Student: How does a binder grip a helical surface where charged side chains sit beside alanines, tryptophans and an isoleucine? That is the problem posed by this site on an HD domain-containing protein from Mycobacteriales.

Target: MSSNDLHDEVEARLAPWQQQLGSDRAAYTNHVLRVLTLCDLLAADQQPRPSTREEFLTAAVLHDIGIWSAGSFDYLAPSCDQARAWLASIDRDDSTGLVVSMIDQHHKLRPAGPPHDPVEIFRRADAIDVERGLLGRFGISRGTYRDLAKRYPNHGFHRRLVSLAARRLRTHPTSPLPMLKW

Starting nanobody: QVQLVESGGGLVQAGDSLTLSCAASGRTFLLFVAGWFRQHPGKEREFVASITLRAGKTYYADSVKGRFTISRDDVKNMVYLQMNSLKPEDTAVYYCAAGYNPFRVTLAESYQYWGQGTQVTVSS

Backbone model:
């Protein structure tokens, strides 16, 4: 699958939520593309590559979707609900357990499993993108991330996350980051 | 990226049957839903039937239930509309449509690609 194919695949899969995403669509699309590309890098010798697998495509596209679909920074459960609905709509209920685990655990602070496990690959990939690659974790250099971010620009994604966390802090001062799990 | 071409329209008498075909080409692997809409003279397009391309679920407008059947051939990238017991009220331009949103299949907005249309005329 070429990089143009991956972009088109992600765009097509986001279309059901395009109105809810609104002006955030470009930023989220590029976040999803960066995460999928990081999954491929973290699983360098695995075949098929993560970005060609339905489980990874569904998890990446929908893992943060609850921010927009439910309008909530408590978005893990709503994101899992959208993933279940999507998998049913494409006759892939067989993937529900894995995809829900990938979404539910992607903000876990400790490892979700061994490095080759899809849940752990996805967790690491999202962590790298949230950190903007600055910590150089999991074998992904700052230079490698910089090149990725040139290919798929941020478009204000991280500023948006900071804004949402700040807004959450005003309404829930003791729980500003409810998606974090130990 | 996707082209849709309808065929099979024409002039028939009330009570007759007709099969419309829609050939899809290009990047068809991106599609999640296909359907048929129709447009009566001076009116907006209205939903007729749809099929979700992965799960194969079908949906019909009330005015055509029991008379029309949508189907697909994934190998040939074809979508069909079998129209039985045709009435003069079915006279319209029929459009094949395909798109990305398998949740809201009756809305034209769920379909990103449209064919040129084929005329169906049902005389009494």
């Amino acid at each position: 699958m070429s990089s143009n194919d991956l972009h088109d695949e992600v765009e097509a899969r986001l279309a059901p939520w395009q109105q809810q995403l609104g002006s955030d669509r470009a930023a989220y699309t590029n976040h999803v593309l960066r995460v999928l590309t990081l999954c491929d890098l973290l699983a360098a010798d695995q075949q098929p590559r993560p970005s060609t697998r339905e489980e990874f495509l569904t998890a990446a596209v929908l893992h943060d979707i609850g921010i927009w679909s439910a309008g909530s920074f408590d978005y893990l459960a709503p994101s899992c609900d959208q993933a279940r609905a999507w998998l049913a709509s494409i006759d892939r209920d067989d993937s529900t357990g894995l995809v829900v685990s990938m979404i539910d655990q992607h903000h876990k602070l400790r490892p979700a499993g061994p490095p080759h496990d899809p849940v752990e690959i996805f967790r690491r990939a999202d962590a790298i993108d949230v950190e903007r690659g600055l910590l150089g974790r999991f074998g992904i250099s700052r230079g490698t991330y910089r090149d990725l971010a040139k290919r798929y620009p941020n478009h204000g994604f991280h500023r948006r996350l900071v804004s949402l966390a700040a807004r959450r802090l005003r309404t829930h001062p003791t729980s500003p980051l409810p998606m974090l799990k130990w | 990226q996707v082209q849709l071409v309808e065929s099979g329209g024409g002039l028939v008498q009330a009570g007759d049957s007709l099969t419309l075909s829609c050939a899809a080409s290009g990047r068809t692997f991106l599609l999640f839903v296909a359907g048929w809409f129709r447009q009566h003279p001076g009116k907006e397009r209205e939903f007729v039937a749809s099929i979700t391309l992965r799960a194969g679920k079908t949906y019909y407008a009330d005015s055509v239930k029991g008379r029309f059947t949508i189907s697909r051939d994934d190998v040939k990238n074809m979508v069909y509309l079998q129209m039985n017991s045709l009435k003069p009220e079915d006279t319209a331009v029929y459009y094949c449509a395909a798109g990305y949103n398998p949740f809201r299949v009756t809305l034209a907005e769920s379909y990103q690609y449209w064919g040129q249309g084929t005329q169906v005329t049902v005389s009494s």

Tutor: It has to cover the nonpolar groups while leaving the charges with water or a partner. Every structure and binding effect we discuss is computed rather than measured. Numbering runs sequentially along each chain, with no antibody scheme.

Student: The first step changes binder alanine 55 to glutamate in CDR2. The alanine just grazes target Ala88, Ser89 and Asp91. Is affinity gained or lost?

Tutor: It is predicted to lose a great deal. No reliable bound arrangement emerges, so repulsion from target Asp91 is only a possible cause. The starting design remains the baseline.

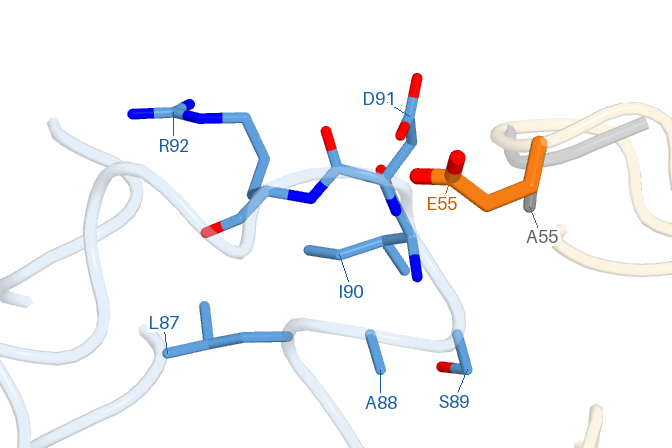
Binder alanine 55 to glutamate, overlaid on the earlier pose, with the old side chain gray, the new one orange, and target residues including Ala88, Ser89 and Asp91 blue. Each close-up shows one of several predicted models, with close polar atoms joined by dashes; the description keeps to bonds found in a majority of the models.

Student: Next come arginine 27 to threonine, arginine 54 to aspartate and phenylalanine 103 to methionine. Arg27 forms salt bridges with target Asp5 and Asp8, Arg54 rests on target Ile90 near Arg13, and Phe103 covers target Pro16, Trp17, Ala85, Trp86 and Ser89. Is this an improvement?

Tutor: No, a large predicted regression, with no trustworthy complex. Losing the salt bridges may contribute, but the three mutations cannot be judged separately.

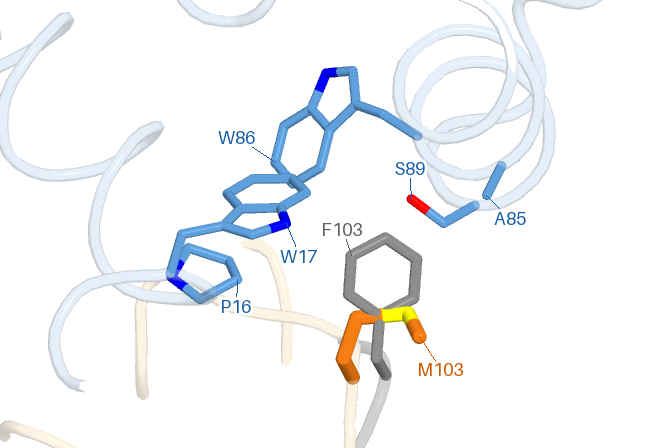
Binder phenylalanine 103 to methionine, overlaid on the earlier pose, with target Pro16, Trp17 and Trp86.

Student: In CDR3, Tyr100 lies against target Ala12 and Ala15. How does tyrosine 100 to threonine compare with the baseline?

Tutor: It probably underperforms badly, and its placement is uncertain. Alanines leave a helix face fairly flat, and a broad ring plausibly covers that better than a short, branched side chain.

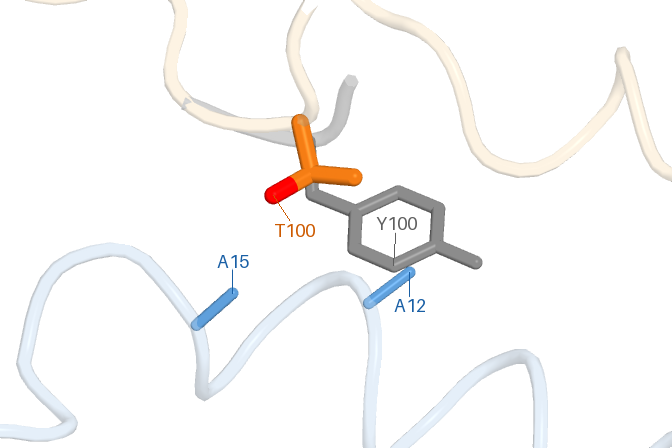
Binder tyrosine 100 to threonine, with target Ala12 and Ala15.

Student: In CDR2, Arg54 touches target Ile90, close to the like charge of target Arg13. Does arginine 54 to serine hurt?

Tutor: Yes, predicted binding suffers. Serine still touches target Ile90 and hydrogen-bonds to its backbone, while binder Ala55 gains contact with target Asp91. These contacts don't explain the loss.

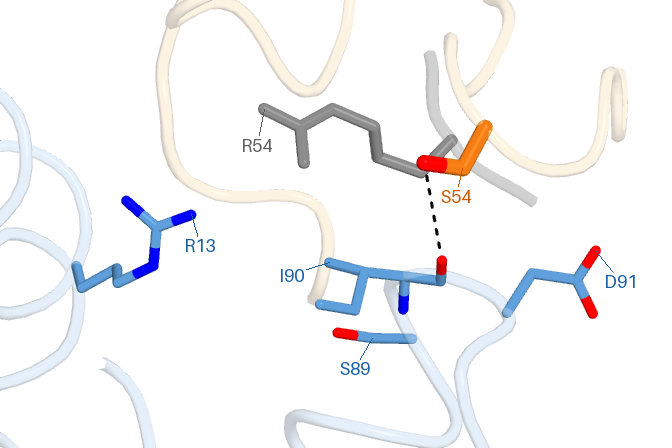
Binder arginine 54 to serine, with target Arg13, Ile90 and Asp91.

Student: Now take arginine 27 to lysine, leucine 30 to phenylalanine and phenylalanine 103 to leucine. In CDR1, Arg27 pairs with target Asp5 and Asp8, and Leu30 touches target Asp8 and Glu9. In CDR3, Phe103 covers the patch around target Trp17 and Trp86. Does the variant hold on as well?

Tutor: Yes, and even better in the prediction, so it becomes the baseline. Lys27 keeps the bridge to target Asp8 only, while Phe30 spans target Asp5, Asp8 and Glu9. Leu103 retains target Trp17, Ala85 and Trp86. The ring at 30 may cover the helix more fully, though no single mutation can take the credit.

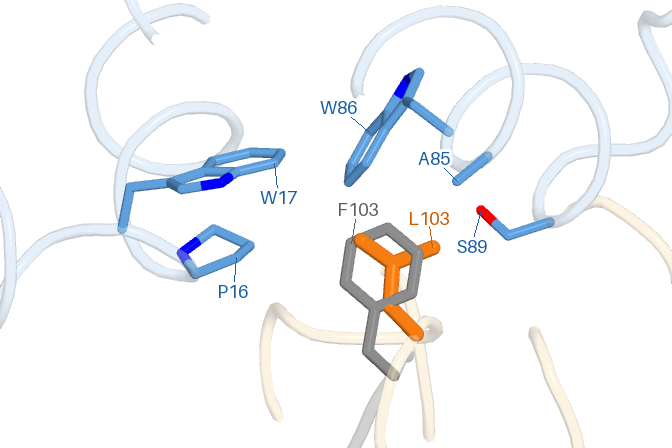
Binder phenylalanine 103 to leucine, with target Trp17, Ala85 and Trp86.

Student: Phe32 in CDR1 sits against target Arg13, Trp86 and Ile90. Does phenylalanine 32 to leucine tend to improve or spoil binding?

Tutor: It is expected to spoil it severely, leaving no dependable pose. A flat ring may fit between the target's arginine and tryptophan in a way that an aliphatic group cannot.

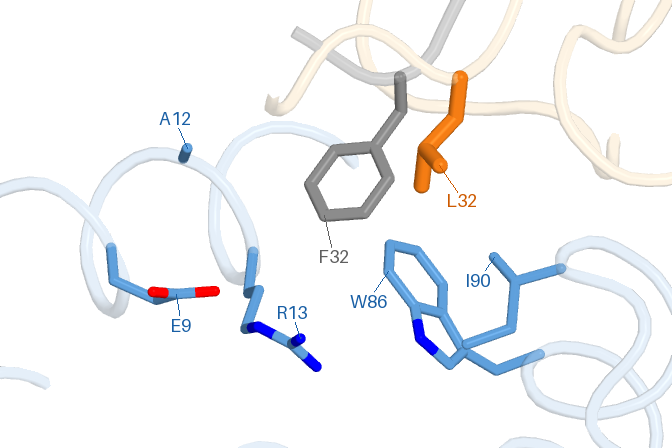
Binder phenylalanine 32 to leucine, with target Arg13, Trp86 and Ile90.

Student: Does tyrosine 100 to glutamate, replacing the ring on target Ala12 and Ala15, gain or lose affinity?

Tutor: Computed affinity falls sharply, and the binder finds no clear placement. The mutation probably sacrifices packing while putting a charge against methyl groups.

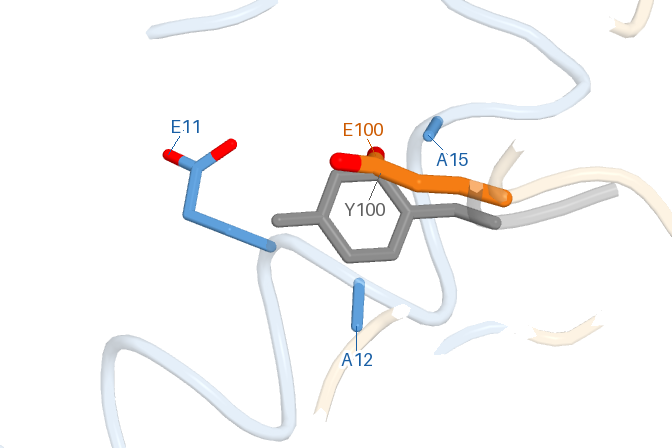
Binder tyrosine 100 to glutamate, with target Glu11, Ala12 and Ala15.

Student: Consider alanine 55 to proline, tyrosine 100 to tryptophan and leucine 103 to glutamine. Ala55 now touches target Ile90 and Asp91, Tyr100 the target's alanine pair, and Leu103 target Trp17, Ala85 and Trp86. Is that an improvement?

Tutor: No, a major modelled regression, without a credible complex. Proline could distort its loop, tryptophan could be too bulky, or glutamine too polar for its patch. This step cannot tell us which.

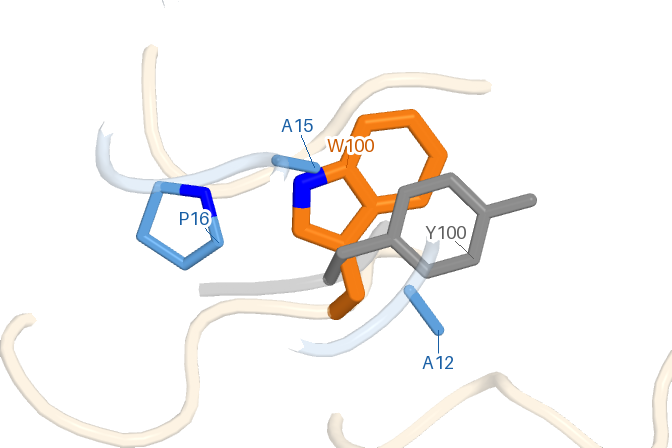
Binder tyrosine 100 to tryptophan, with target Ala12, Ala15 and Pro16.

Student: How does phenylalanine 32 to isoleucine fare, where the ring meets target Arg13, Trp86 and Ile90?

Tutor: It probably falls far below the baseline, with its pose unresolved. Together with the leucine result, this suggests that hydrophobicity alone is insufficient here.

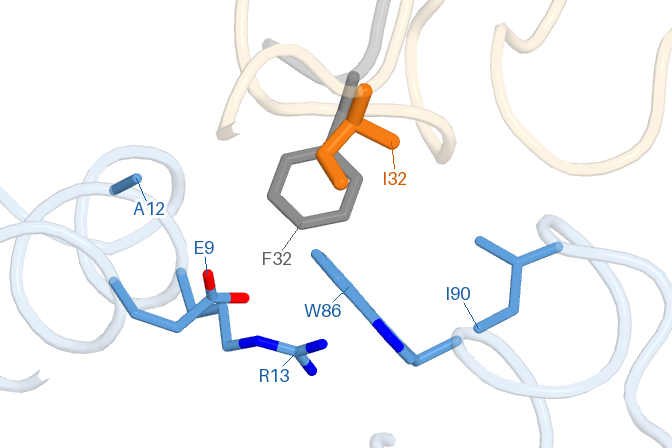
Binder phenylalanine 32 to isoleucine, with target Arg13, Trp86 and Ile90.

Student: Thr52 in CDR2 only brushes target Ser89. Would threonine 52 to serine hurt binding?

Tutor: No, it is actually predicted to help, and it joins the baseline. Serine makes equally little contact, but binder Arg54 gains a salt bridge with target Glu9. Removing a methyl group may let the loop settle differently, an indirect benefit.

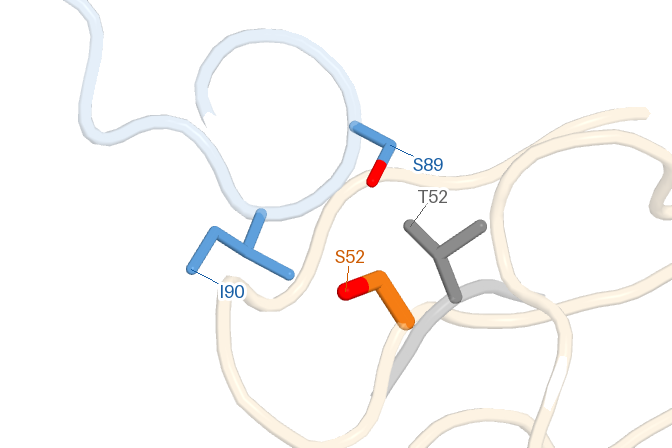
Binder threonine 52 to serine, with target Ser89 and Ile90.

Student: Phe30 lies across target Asp5, Asp8 and Glu9. With phenylalanine 30 to serine, does the binder hold on as well?

Tutor: No, it is expected to hold less well. Serine scarcely reaches target Asp8, Glu9 and Ala12. Even acidic residues offer carbon surfaces for packing, and serine is likely too small to use them.

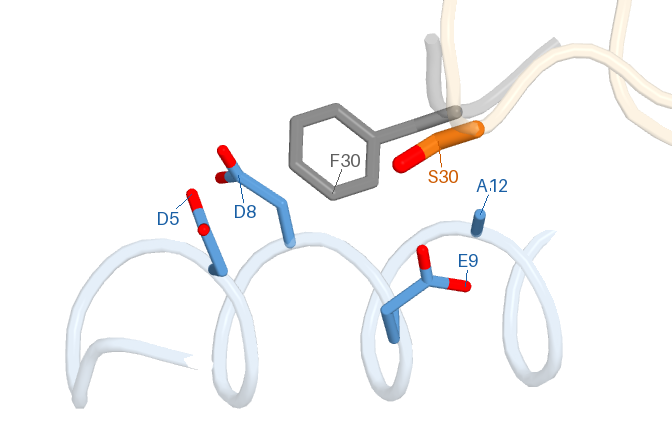
Binder phenylalanine 30 to serine, with target Asp5, Asp8, Glu9 and Ala12.

Student: What about phenylalanine 30 to glycine, phenylalanine 32 to leucine and alanine 55 to isoleucine? Phe30 covers that acidic stretch, Phe32 touches target Ala12, Arg13, Trp86 and Ile90, and Ala55 meets target Ile90 and Asp91. Do they improve or spoil binding?

Tutor: They spoil predicted binding badly, and no convincing pose remains. Leucine at 32 was already very damaging alone, so we learn little about the other two.

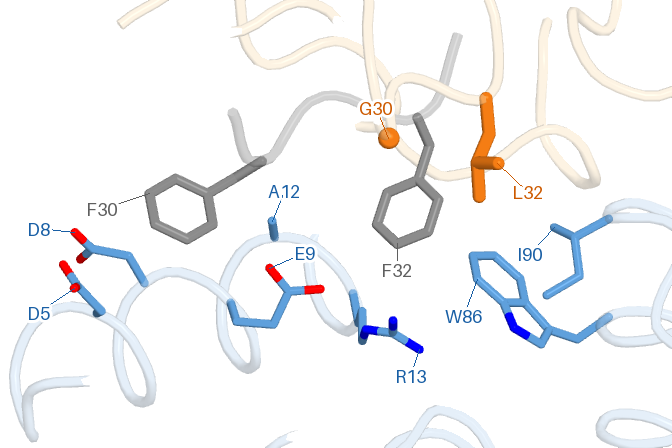
Binder phenylalanine 32 to leucine and phenylalanine 30 to glycine, with target Asp8, Glu9, Arg13 and Trp86.

Student: Phe29 in CDR1 makes only glancing contact with target Glu9. Does phenylalanine 29 to valine gain or lose affinity?

Tutor: It gains predicted affinity and is carried into the baseline. Valine has no persistent contact with the target, so the contacts offer no explanation. An effect on loop shape is one guess.

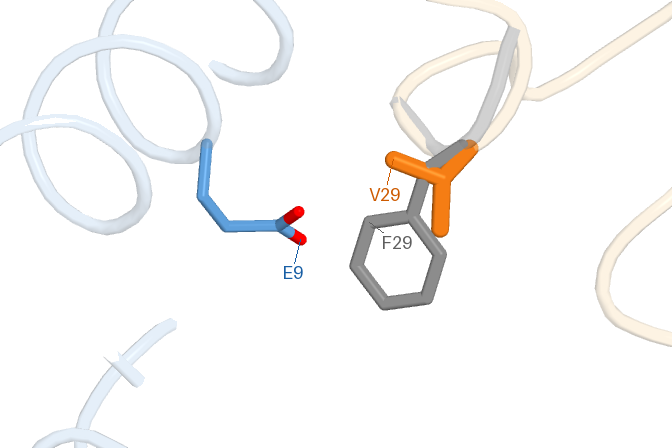
Binder phenylalanine 29 to valine, with target Glu9.

Student: Take phenylalanine 30 to arginine, phenylalanine 32 to valine and leucine 103 to asparagine. The old residues cover, respectively, the target's acidic stretch, its surface around Arg13 and Ile90, and its tryptophan patch. Is this an improvement?

Tutor: No, the prediction is a steep regression with no secure placement. Arginine might seem suited to an acidic stretch, but any attraction apparently cannot offset the combined loss of nonpolar packing.

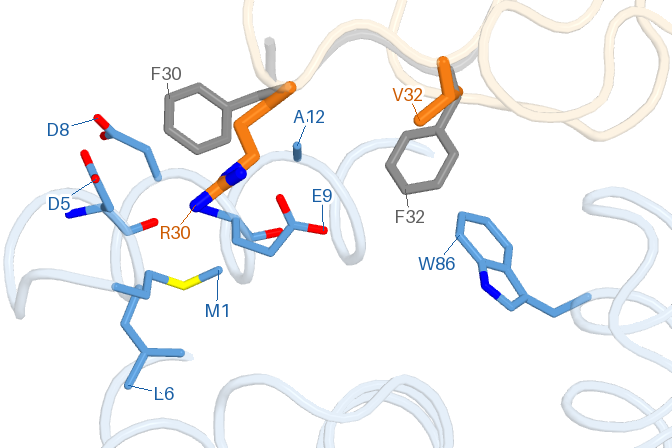
Binder phenylalanine 30 to arginine and phenylalanine 32 to valine, overlaid on the earlier pose, with target Asp5, Asp8, Glu9 and Trp86.

Student: Tyr100 still rests on target Ala12 and Ala15. How does tyrosine 100 to isoleucine compare?

Tutor: It probably does far worse than the baseline, and its bound geometry is unclear. Isoleucine is nonpolar, so the likely shortfall is in shape or reach.

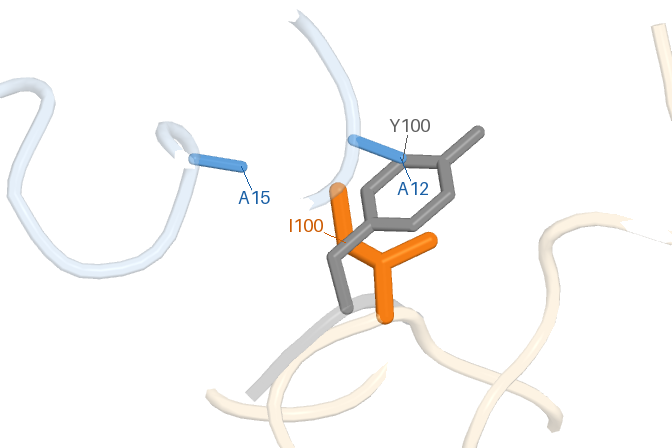
Binder tyrosine 100 to isoleucine, with target Ala12 and Ala15.

Student: And does tyrosine 100 to arginine, over those same target alanines, hurt?

Tutor: Yes, modelled binding suffers greatly. Arginine keeps target Ala15 but loses Ala12, and binder Leu103 loses target Trp86. Tyrosine may therefore help seat the rest of CDR3.

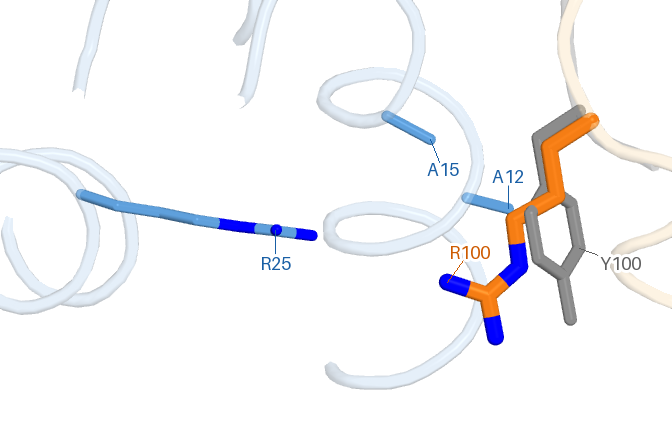
Binder tyrosine 100 to arginine, with target Ala12, Ala15 and Arg25.

Student: This step combines lysine 27 to arginine, tyrosine 100 to histidine and asparagine 101 to threonine. Lys27 pairs with target Asp8, Tyr100 covers the target alanines, and Asn101 touches target Pro16. Does it hold on as well?

Tutor: No, its predicted hold is far weaker, with no well-defined complex. Earlier steps make the lost tyrosine a suspect, but histidine's effect is not isolated.

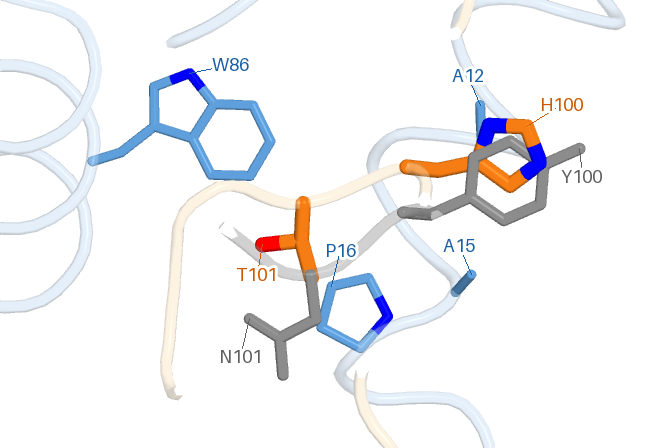
Binder tyrosine 100 to histidine and asparagine 101 to threonine, with target Ala12, Ala15 and Pro16.

Student: Which design comes out best overall?

Tutor: The one carrying arginine 27 to lysine, phenylalanine 29 to valine, leucine 30 to phenylalanine, threonine 52 to serine and phenylalanine 103 to leucine. It is predicted to bind far better than the start, with a confidently modelled interface.

Its sequence: QVQLVESGGGLVQAGDSLTLSCAASGKTVFLFVAGWFRQHPGKEREFVASISLRAGKTYYADSVKGRFTISRDDVKNMVYLQMNSLKPEDTAVYYCAAGYNPLRVTLAESYQYWGQGTQVTVSS

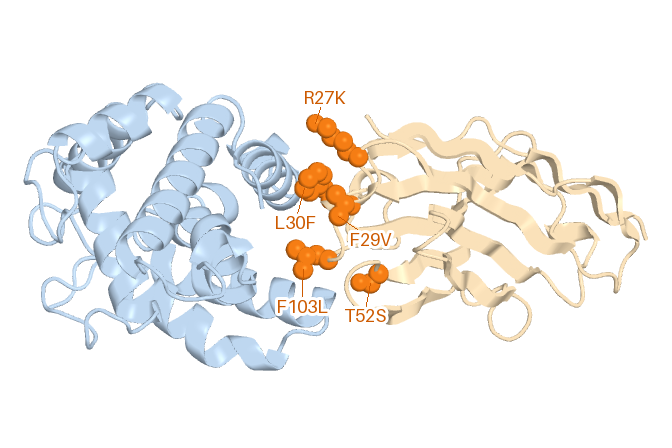
The whole final complex, with the target pale blue, the binder pale orange, and side chains that differ from the start as orange spheres.

Student: So what does this target want from a binder?

Tutor: The predictions favor rings laid against its helices: phenylalanine at 32 against target Ala12, Arg13, Trp86 and Ile90, tyrosine at 100 over target Ala12 and Ala15, and phenylalanine at 30 across target Asp5, Asp8 and Glu9. Nonpolar Pro102 and Leu103 cover the target's tryptophan patch, although neither position is tested alone.

Around that core, the favored design pairs binder Lys27 with target Asp8 and binder Arg54 with target Glu9, while binder Lys57 hydrogen-bonds to the backbone of target Ala88. At the margins, the smaller Val29 and Ser52 are preferred, apparently for indirect reasons.

The predictions argue against serine at 30 or 54, glutamate at 55, and especially trading the rings at 32 and 100 for aliphatic side chains, or the ring at 100 for a small polar or charged one.